The target is a bacterial GAF domain-containing protein.

Target sequence: MKLSDFCKTLDGKLASSPADTTLRLSALALQQAFKVSEDEVAFMKIDPQAECLYFVWPAKLGKAGCIPLKTRDSLAAATVRDNRPQLNNRFSATYHASVFEQIRLDAPAKGKETDEPARPKIIQKIMSVPLFKAETVVGVAQVSRKGNDANAAGGDFTPAELDALSEIAKVIGSHI

Starting minibinder: MKLKLYILNVKAKPGVQYNGKESEPGNPVEVESVLRATPEQLDDLIELLKENGYEVTIKKVEEL

The two are predicted to dock like this:
Amino acid sequence: MKLSDFCKTLDGKLASSPADTTLRLSALALQQAFKVSEDEVAFMKIDPQAECLYFVWPAKLGKAGCIPLKTRDSLAAATVRDNRPQLNNRFSATYHASVFEQIRLDAPAKGKETDEPARPKIIQKIMSVPLFKAETVVGVAQVSRKGNDANAAGGDFTPAELDALSEIAKVIGSHI
Amino acid sequence: MKLKLYILNVKAKPGVQYNGKESEPGNPVEVESVLRATPEQLDDLIELLKENGYEVTIKKVEEL
């Protein structure tokens, strides 16, 4: 499917769906487009009064507070301030200080009789783009690939995929 | 309902990772993090971090 057809289909689906399904449908669209898992998609919105970004997807992170727009140690905050798509295929080797990555999102897998605490998966590769409503930045969308090391994560994101995410984010931003 | 600015020290217990770095006895991984939260949100965040193997110290609190 061409990117333009994907975006038109998504736009129509979001426009014709109940408003309380928009974030879930948008997250599913990114999972399909980039072949990533549910916990590898995040959406954040700007709270202009508080001058921070808060998670709207996954919802669990939204209960944990928000990221000040002025912080220098957050890729999401930098994405807003610089108004630029960003790609980093070596994110675990890059300094960043986000406690939100240390919160477990998935249910612990209990396959054996050993009940060790499950660890959050490490973000190895990430794309971070502004969400737009018209020409105004209203938030950030992030798509990542997680794994215990770079080889355990999926393949590198490409510049073409970053461009695709930016185009899809224009559709998503208009509906949230 | 009033947001405050917090600076936290987050220390990974031995064997726990922070951004891919594993904490070891005698060489712990600690990270300073900044966020805005209500006191209730901060309490919830601290409990979640403790469940995931982190020790949290509030380094600074500022009114907004």
């Amino acid at each position: 499917m061409k990117l333009s057809d994907f975006c038109k289909t998504l736009d129509g689906k979001l426009a014709s769906s109940p408003a309380d399904t928009t974030l879930r449908l948008s997250a599913l669209a990114l999972q399909q487009a980039f072949k990533v898992s549910e916990d590898e998609v995040a959406f954040m919105k700007i709270d202009p009064q508080a001058e921070c970004l808060y998670f709207v997807w996954p919802a669990k992170l939204g209960k944990a507070g928000c990221i000040p727009l002025k912080t220098r140690d957050s890729l999401a905050a930098a994405t807003v301030r610089d108004n630029r798509p960003q790609l980093n295929n070596r994110f675990s080797a890059t300094y960043h200080a986000s406690v939100f990555e240390q919160i477990r999102l998935d249910a612990p897998a209990k396959g054996k009789e050993t009940d060790e605490p499950a660890r959050p998966k490490i973000i190895q590769k990430i794309m971070s783009v502004p969400l737009f409503k018209a020409e105004t930045v209203v938030g950030v969308a992030q798509v990542s690939r997680k794994g215990n090391d770079a080889n355990a994560a999926g393949g590198d994101f490409t510049p073409a995929e970053l461009d695709a995410l930016s185009e899809i984010a224009k559709v998503i931003g208009s509906h949230i | 309902m009033k947001l405050k600015l917090y600076i936290l020290n987050v220390k990974a217990k031995p064997g726990v990772q922070y951004n891919g770095k594993e904490s070891e006895p005698g060489n712990p991984v600690e990270v300073e993090s900044v966020l805005r939260a209500t006191p209730e949100q901060l309490d919830d965040l601290i409990e979640l971090l403790k469940e995931n193997g982190y020790e949290v110290t509030i380094k600074k609190v500022e009114e907004l």

All structures and binding changes described here are computed predictions, not measurements.

Round 1 evaluates p.Gln41His in the binder's helix, and this variant is predicted to bind more weakly than the starting design, which remains the baseline. Gln41 lies against the target's Lys63 and Gly65. The histidine variant cannot be placed reliably, so a poor fit of its ring against that loop is only an inference.

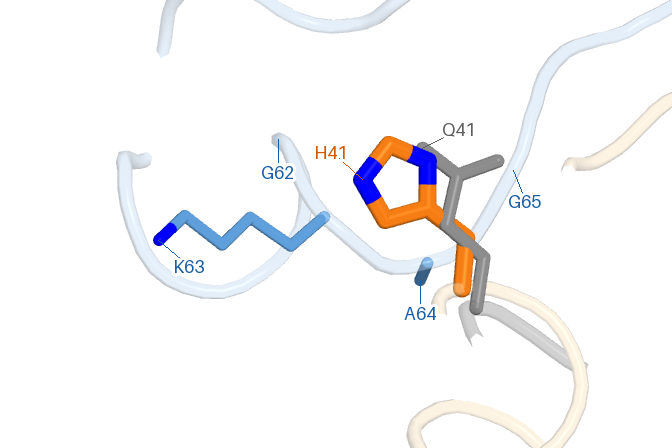
The p.Gln41His swap beside target Lys63 and Gly65, with the old side chain gray, the new one orange and target residues blue. In every panel, a dashed line is a polar contact in that particular model; the description keeps to bonds found in a majority of the models.

In round 2, p.Arg36Phe on strand 4 and p.Leu45Phe in the helix are together predicted to be neutral for binding. Phe36 gives up arginine's hydrogen bonds to the backbone of target Ala50 and Glu51 and settles against target Cys52 and Cys66. Phe45 keeps leucine's contacts with target Ala64, Val99 and Ile103 and adds Phe100. Gains and losses may cancel, and neither swap is kept.

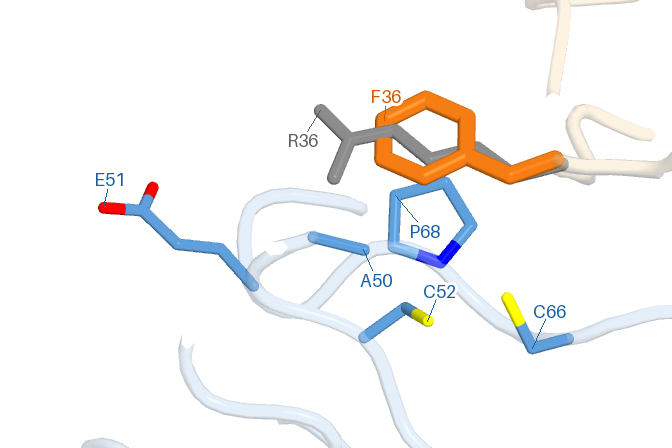
The p.Arg36Phe swap near target Ala50, Glu51, Cys52, Cys66 and Pro68.

What p.Arg36Trp and the helix swap p.Leu49Met do in round 3 is reduce predicted binding. In the baseline, Arg36 pairs backbone to backbone with target Cys66, and Leu49 rests on target Gln102. The variant has no dependable modelled position, so contacts cannot say which swap is responsible.

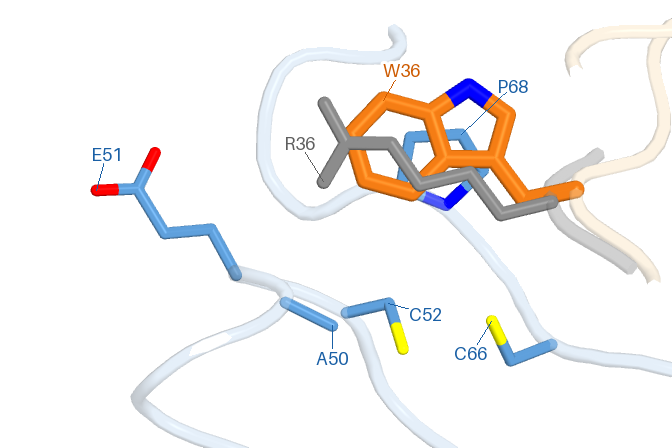
The p.Arg36Trp swap near target Cys52, Cys66 and Pro68.

Round 4 combines p.Leu5Val on strand 1, p.Leu35Phe on strand 4 and p.Asn52Asp in the helix, which are expected to make the binder less potent than the baseline. Both leucines only graze the target, while Asn52 hydrogen-bonds to the backbone of target Arg104. Aspartate lacks asparagine's amide donor, but without a trustworthy bound structure the cause stays open.

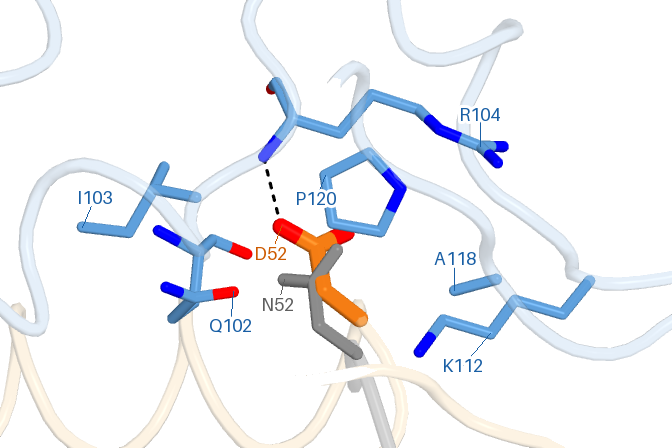
The p.Asn52Asp swap beside target Gln102, Ile103 and Arg104.

The round 5 binder carries p.Leu3Met and p.Gln41Ile, and is predicted to underperform the baseline. Leu3, in a loop, hardly reaches target Ala50, whereas Gln41 sits on target Lys63 and Gly65. The new contacts are uncertain. Together with round 1, this suggests that glutamine suits position 41, though the swaps are not separated here.

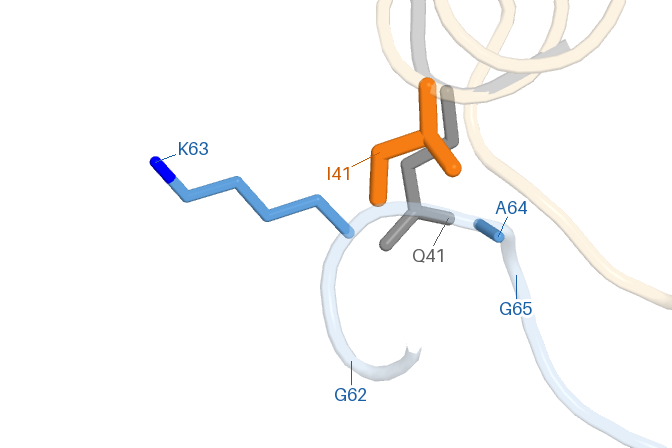
The p.Gln41Ile swap against the target loop from Gly62 to Gly65.

Round 6 alters the binder by p.Arg36Ile, and its modelled grip tightens. Isoleucine loses the hydrogen bonds to target Ala50 and Glu51, but keeps the backbone pairing with Cys66 and the contact with Pro68, and now presses against Cys66 too. Binder Leu35 also meets target Gly65. A compact, branched side chain plausibly suits both the strand and this largely nonpolar patch. This design becomes the baseline.

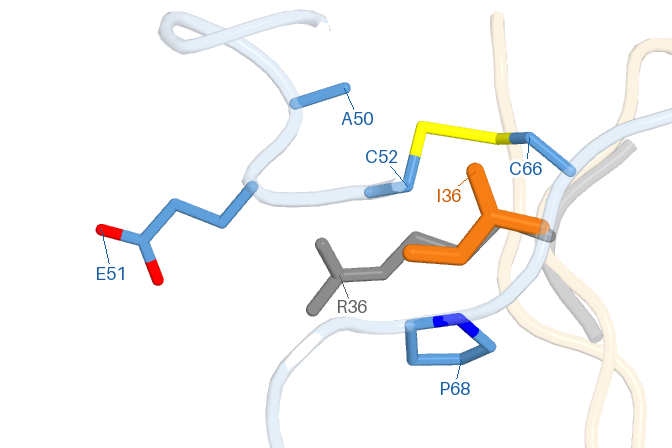
The p.Arg36Ile swap near target Ala50, Glu51, Cys66 and Pro68.

Round 7 evaluates the neighboring p.Leu35Val, which is predicted to bind more strongly than the baseline and is kept. Valine lets go of target Gly65 but stays on Phe100, and binder Asn19 gains a backbone hydrogen bond to target Gln102. The local contacts hardly explain the gain, although valine's preference for strands may contribute.

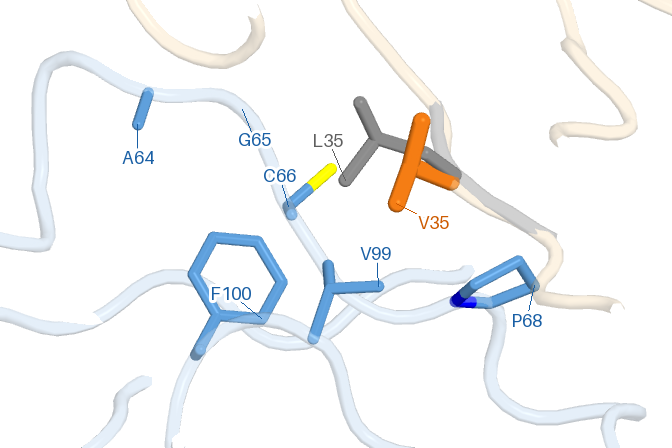
The p.Leu35Val swap near target Gly65 and Phe100.

In round 8, the helix swaps p.Asp44Asn and p.Asn52Gln are favorable for computed binding. Asp44 only brushes target Lys63, whereas Asn44 hydrogen-bonds to its backbone. Position 52 leaves target Ile103, leans on Arg104, and moves its hydrogen bond from the backbone of Arg104 to that of Ala118. Elsewhere, binder Tyr18 gains backbone partners in target Ser98 and Val99, while binder Asn19 loses target His96. Both swaps enter the baseline, sharing the credit.

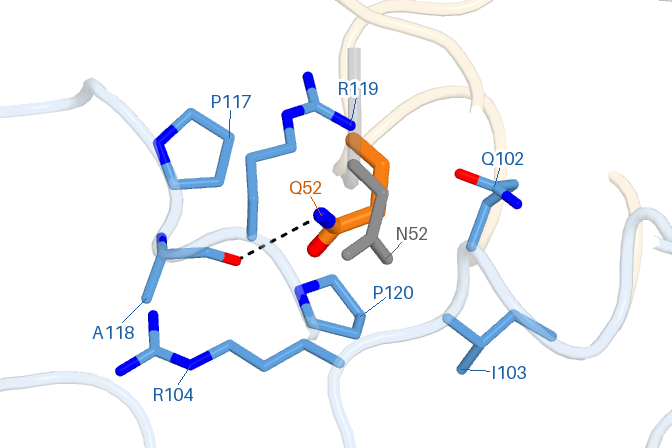
The p.Asn52Gln swap among target Ile103, Arg104 and Ala118.

What p.Val31Ile does in round 9 is leave predicted binding about as it was. Val31, on strand 4, has no lasting contact in this baseline, and the extra carbon only just reaches target Val99, apparently too lightly to matter. The baseline is unchanged.

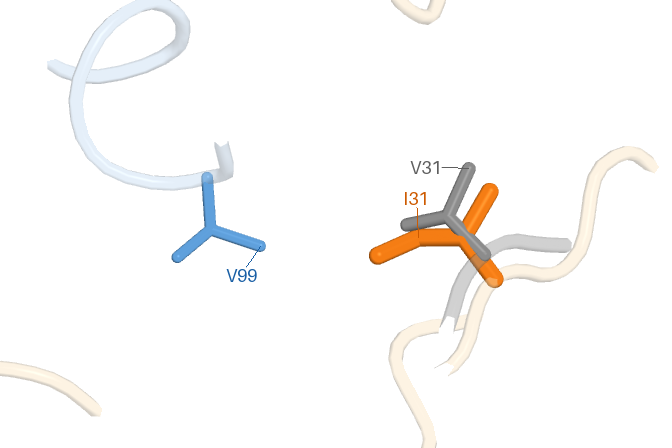
The p.Val31Ile swap near target Val99.

In round 10, p.Leu49Val is expected to make the binder less potent than the baseline. Leu49 now rests on target Val99, and valine touches both Val99 and Ile103. Binder Tyr18 stops packing against Val99, while binder Asn19 picks up target Ser92 and Tyr95. These mixed changes give no clear reason for the loss, and leucine stays.

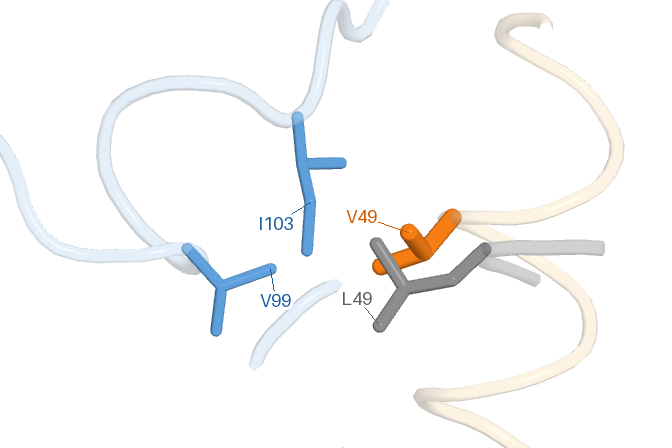
The p.Leu49Val swap beside target Val99 and Ile103.

The round 11 binder carries p.Gln52His and falls short of the baseline in predicted binding. Histidine trades the bond to target Ala118 for one to the Arg104 backbone and touches Ile103, much as asparagine does. Binder Asn19 regains target His96, but binder Tyr18 loses its bonds to target Ser98 and Val99. Glutamine's flexible reach may support the better arrangement, and it is retained.

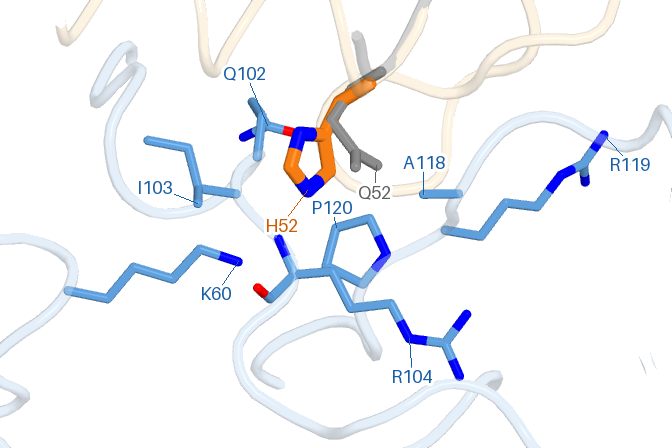
The p.Gln52His swap among target Ile103, Arg104 and Ala118.

Round 12 alters two loop positions, by p.Asn19Val and p.Glu24Lys, and strand 4, by p.Ile36Lys; the modelled grip stays about the same. Val19 exchanges target Ala97 for Ser92 and Thr94 and keeps its backbone bond to Gln102. Position 24 has no consistent contact either way. Lys36 sheds the packing against target Cys52 and Cys66 but bonds to the Ala50 backbone and preserves the strand pairing. The surviving backbone bonds may explain the tolerance, or the swaps may offset one another. None is kept.

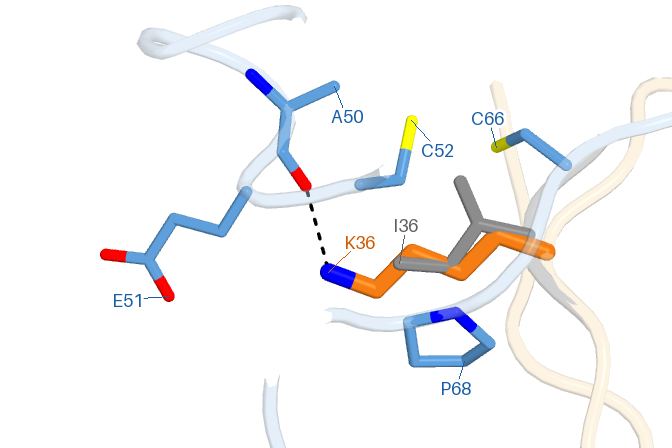
The p.Ile36Lys swap near target Ala50, Cys52, Cys66 and Pro68.

In round 13, p.Asn44Asp with p.Leu49Ala is unfavorable for predicted binding. Asp44 touches target Ala64 but loses the bond to Lys63, and Ala49 leaves target Val99 and only skims Ile103. Either loss along the helix could matter, and the baseline stands.

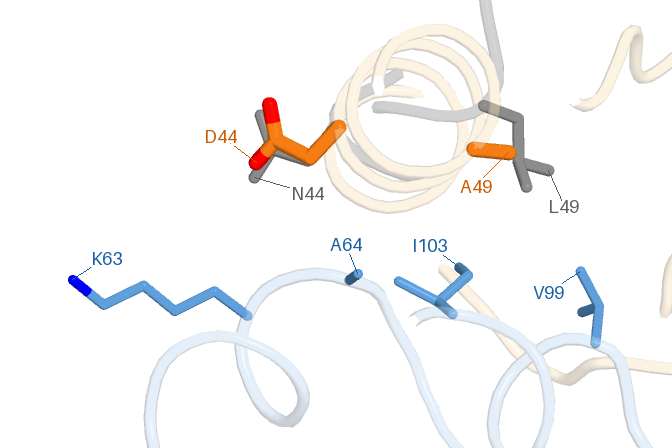
The p.Asn44Asp and p.Leu49Ala swaps with target Lys63, Ala64, Val99 and Ile103.

Round 14 joins p.Gln17Met and p.Tyr18Leu on strand 2 with p.Val31Ile, and their effect is to boost predicted binding. Met17 lies against target Arg119, which glutamine only brushes. Leu18 gives up tyrosine's hydrogen bonds to the backbone of target Ala97, Ser98 and Val99 and rests on Ile103, while binder Leu49 gains target Ile103 and Leu105. Ile31 makes only glancing contact. Nonpolar packing may outweigh the lost bonds, though no single swap can be credited. All three enter the baseline.

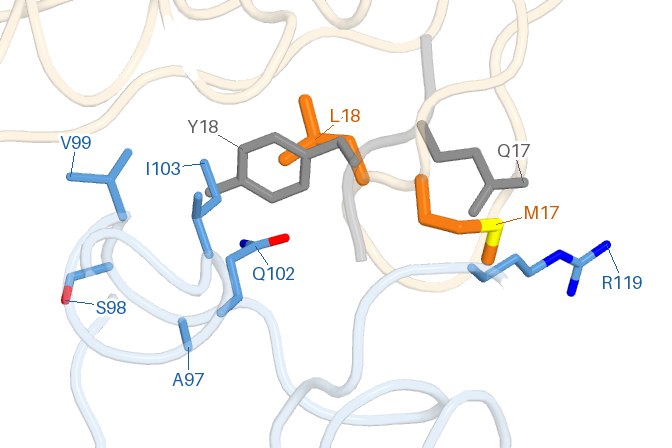
The p.Tyr18Leu and p.Gln17Met swaps with target Val99, Gln102, Ile103 and Arg119.

In round 15, p.Asn44Asp alone is expected to make the binder less potent than the baseline, so asparagine stays. The hydrogen bond to the backbone of target Lys63 gives way to a faint touch. Asparagine can donate to a backbone carbonyl and aspartate cannot, a likely explanation that also fits rounds 8 and 13.

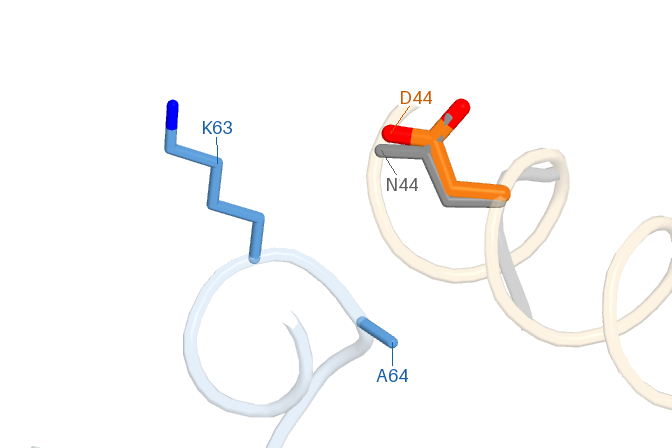
The p.Asn44Asp swap beside target Lys63 and Ala64.

The round 16 binder carries p.Val34Glu on strand 4 and roughly matches the baseline in predicted binding. Glutamate keeps valine's contact with target Pro68 and adds a hydrogen bond to Thr71, perhaps offset by the cost of stripping water from its charge. The swap is not kept.

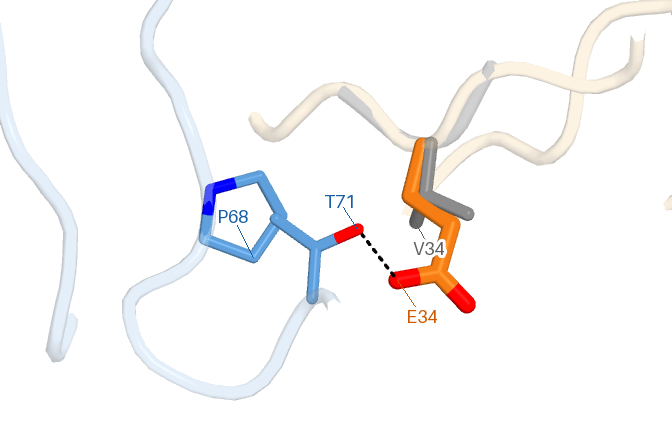
The p.Val34Glu swap beside target Pro68 and Thr71.

The best design is the round 14 baseline, predicted to bind far better than the start, with a confidently modelled interface. It carries p.Gln17Met, p.Tyr18Leu, p.Val31Ile, p.Leu35Val, p.Arg36Ile, p.Asp44Asn and p.Asn52Gln.

Its sequence: MKLKLYILNVKAKPGVMLNGKESEPGNPVEIESVVIATPEQLDNLIELLKEQGYEVTIKKVEEL

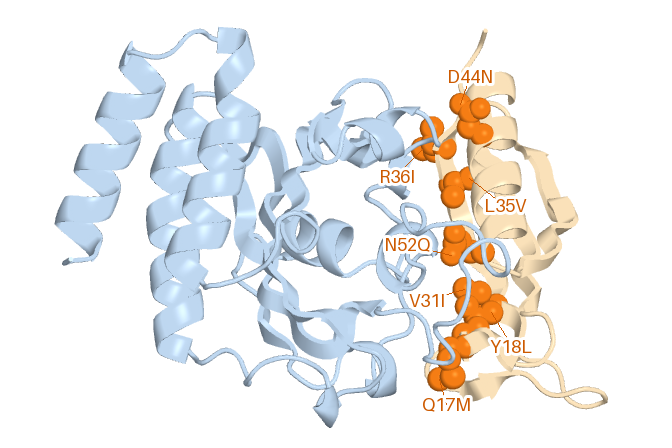
The whole final complex, with the target pale blue, the binder pale orange and side chains that differ from the start as orange spheres.

The predictions favor a binder whose strand 4 pairs with the backbone of target Cys66 and carries compact, branched side chains: Val35 against target Phe100, and Ile36 against target Cys66 and Pro68. They also favor nonpolar cover for target Val99, Phe100, Ile103 and Leu105, supplied by binder leucines 18, 45, 48 and 49, with binder Met17 on target Arg119. Along the helix they prefer neutral amides: Gln41 and Asn44 at the target's Lys63 loop, and Gln52, which in the best design bonds to the backbone of target Ala107 and Pro108.

They disfavor histidine at binder positions 41 and 52, aspartate at 44, and shortening Leu49. Extra contacts at 31 or 34 bring no predicted gain on their own.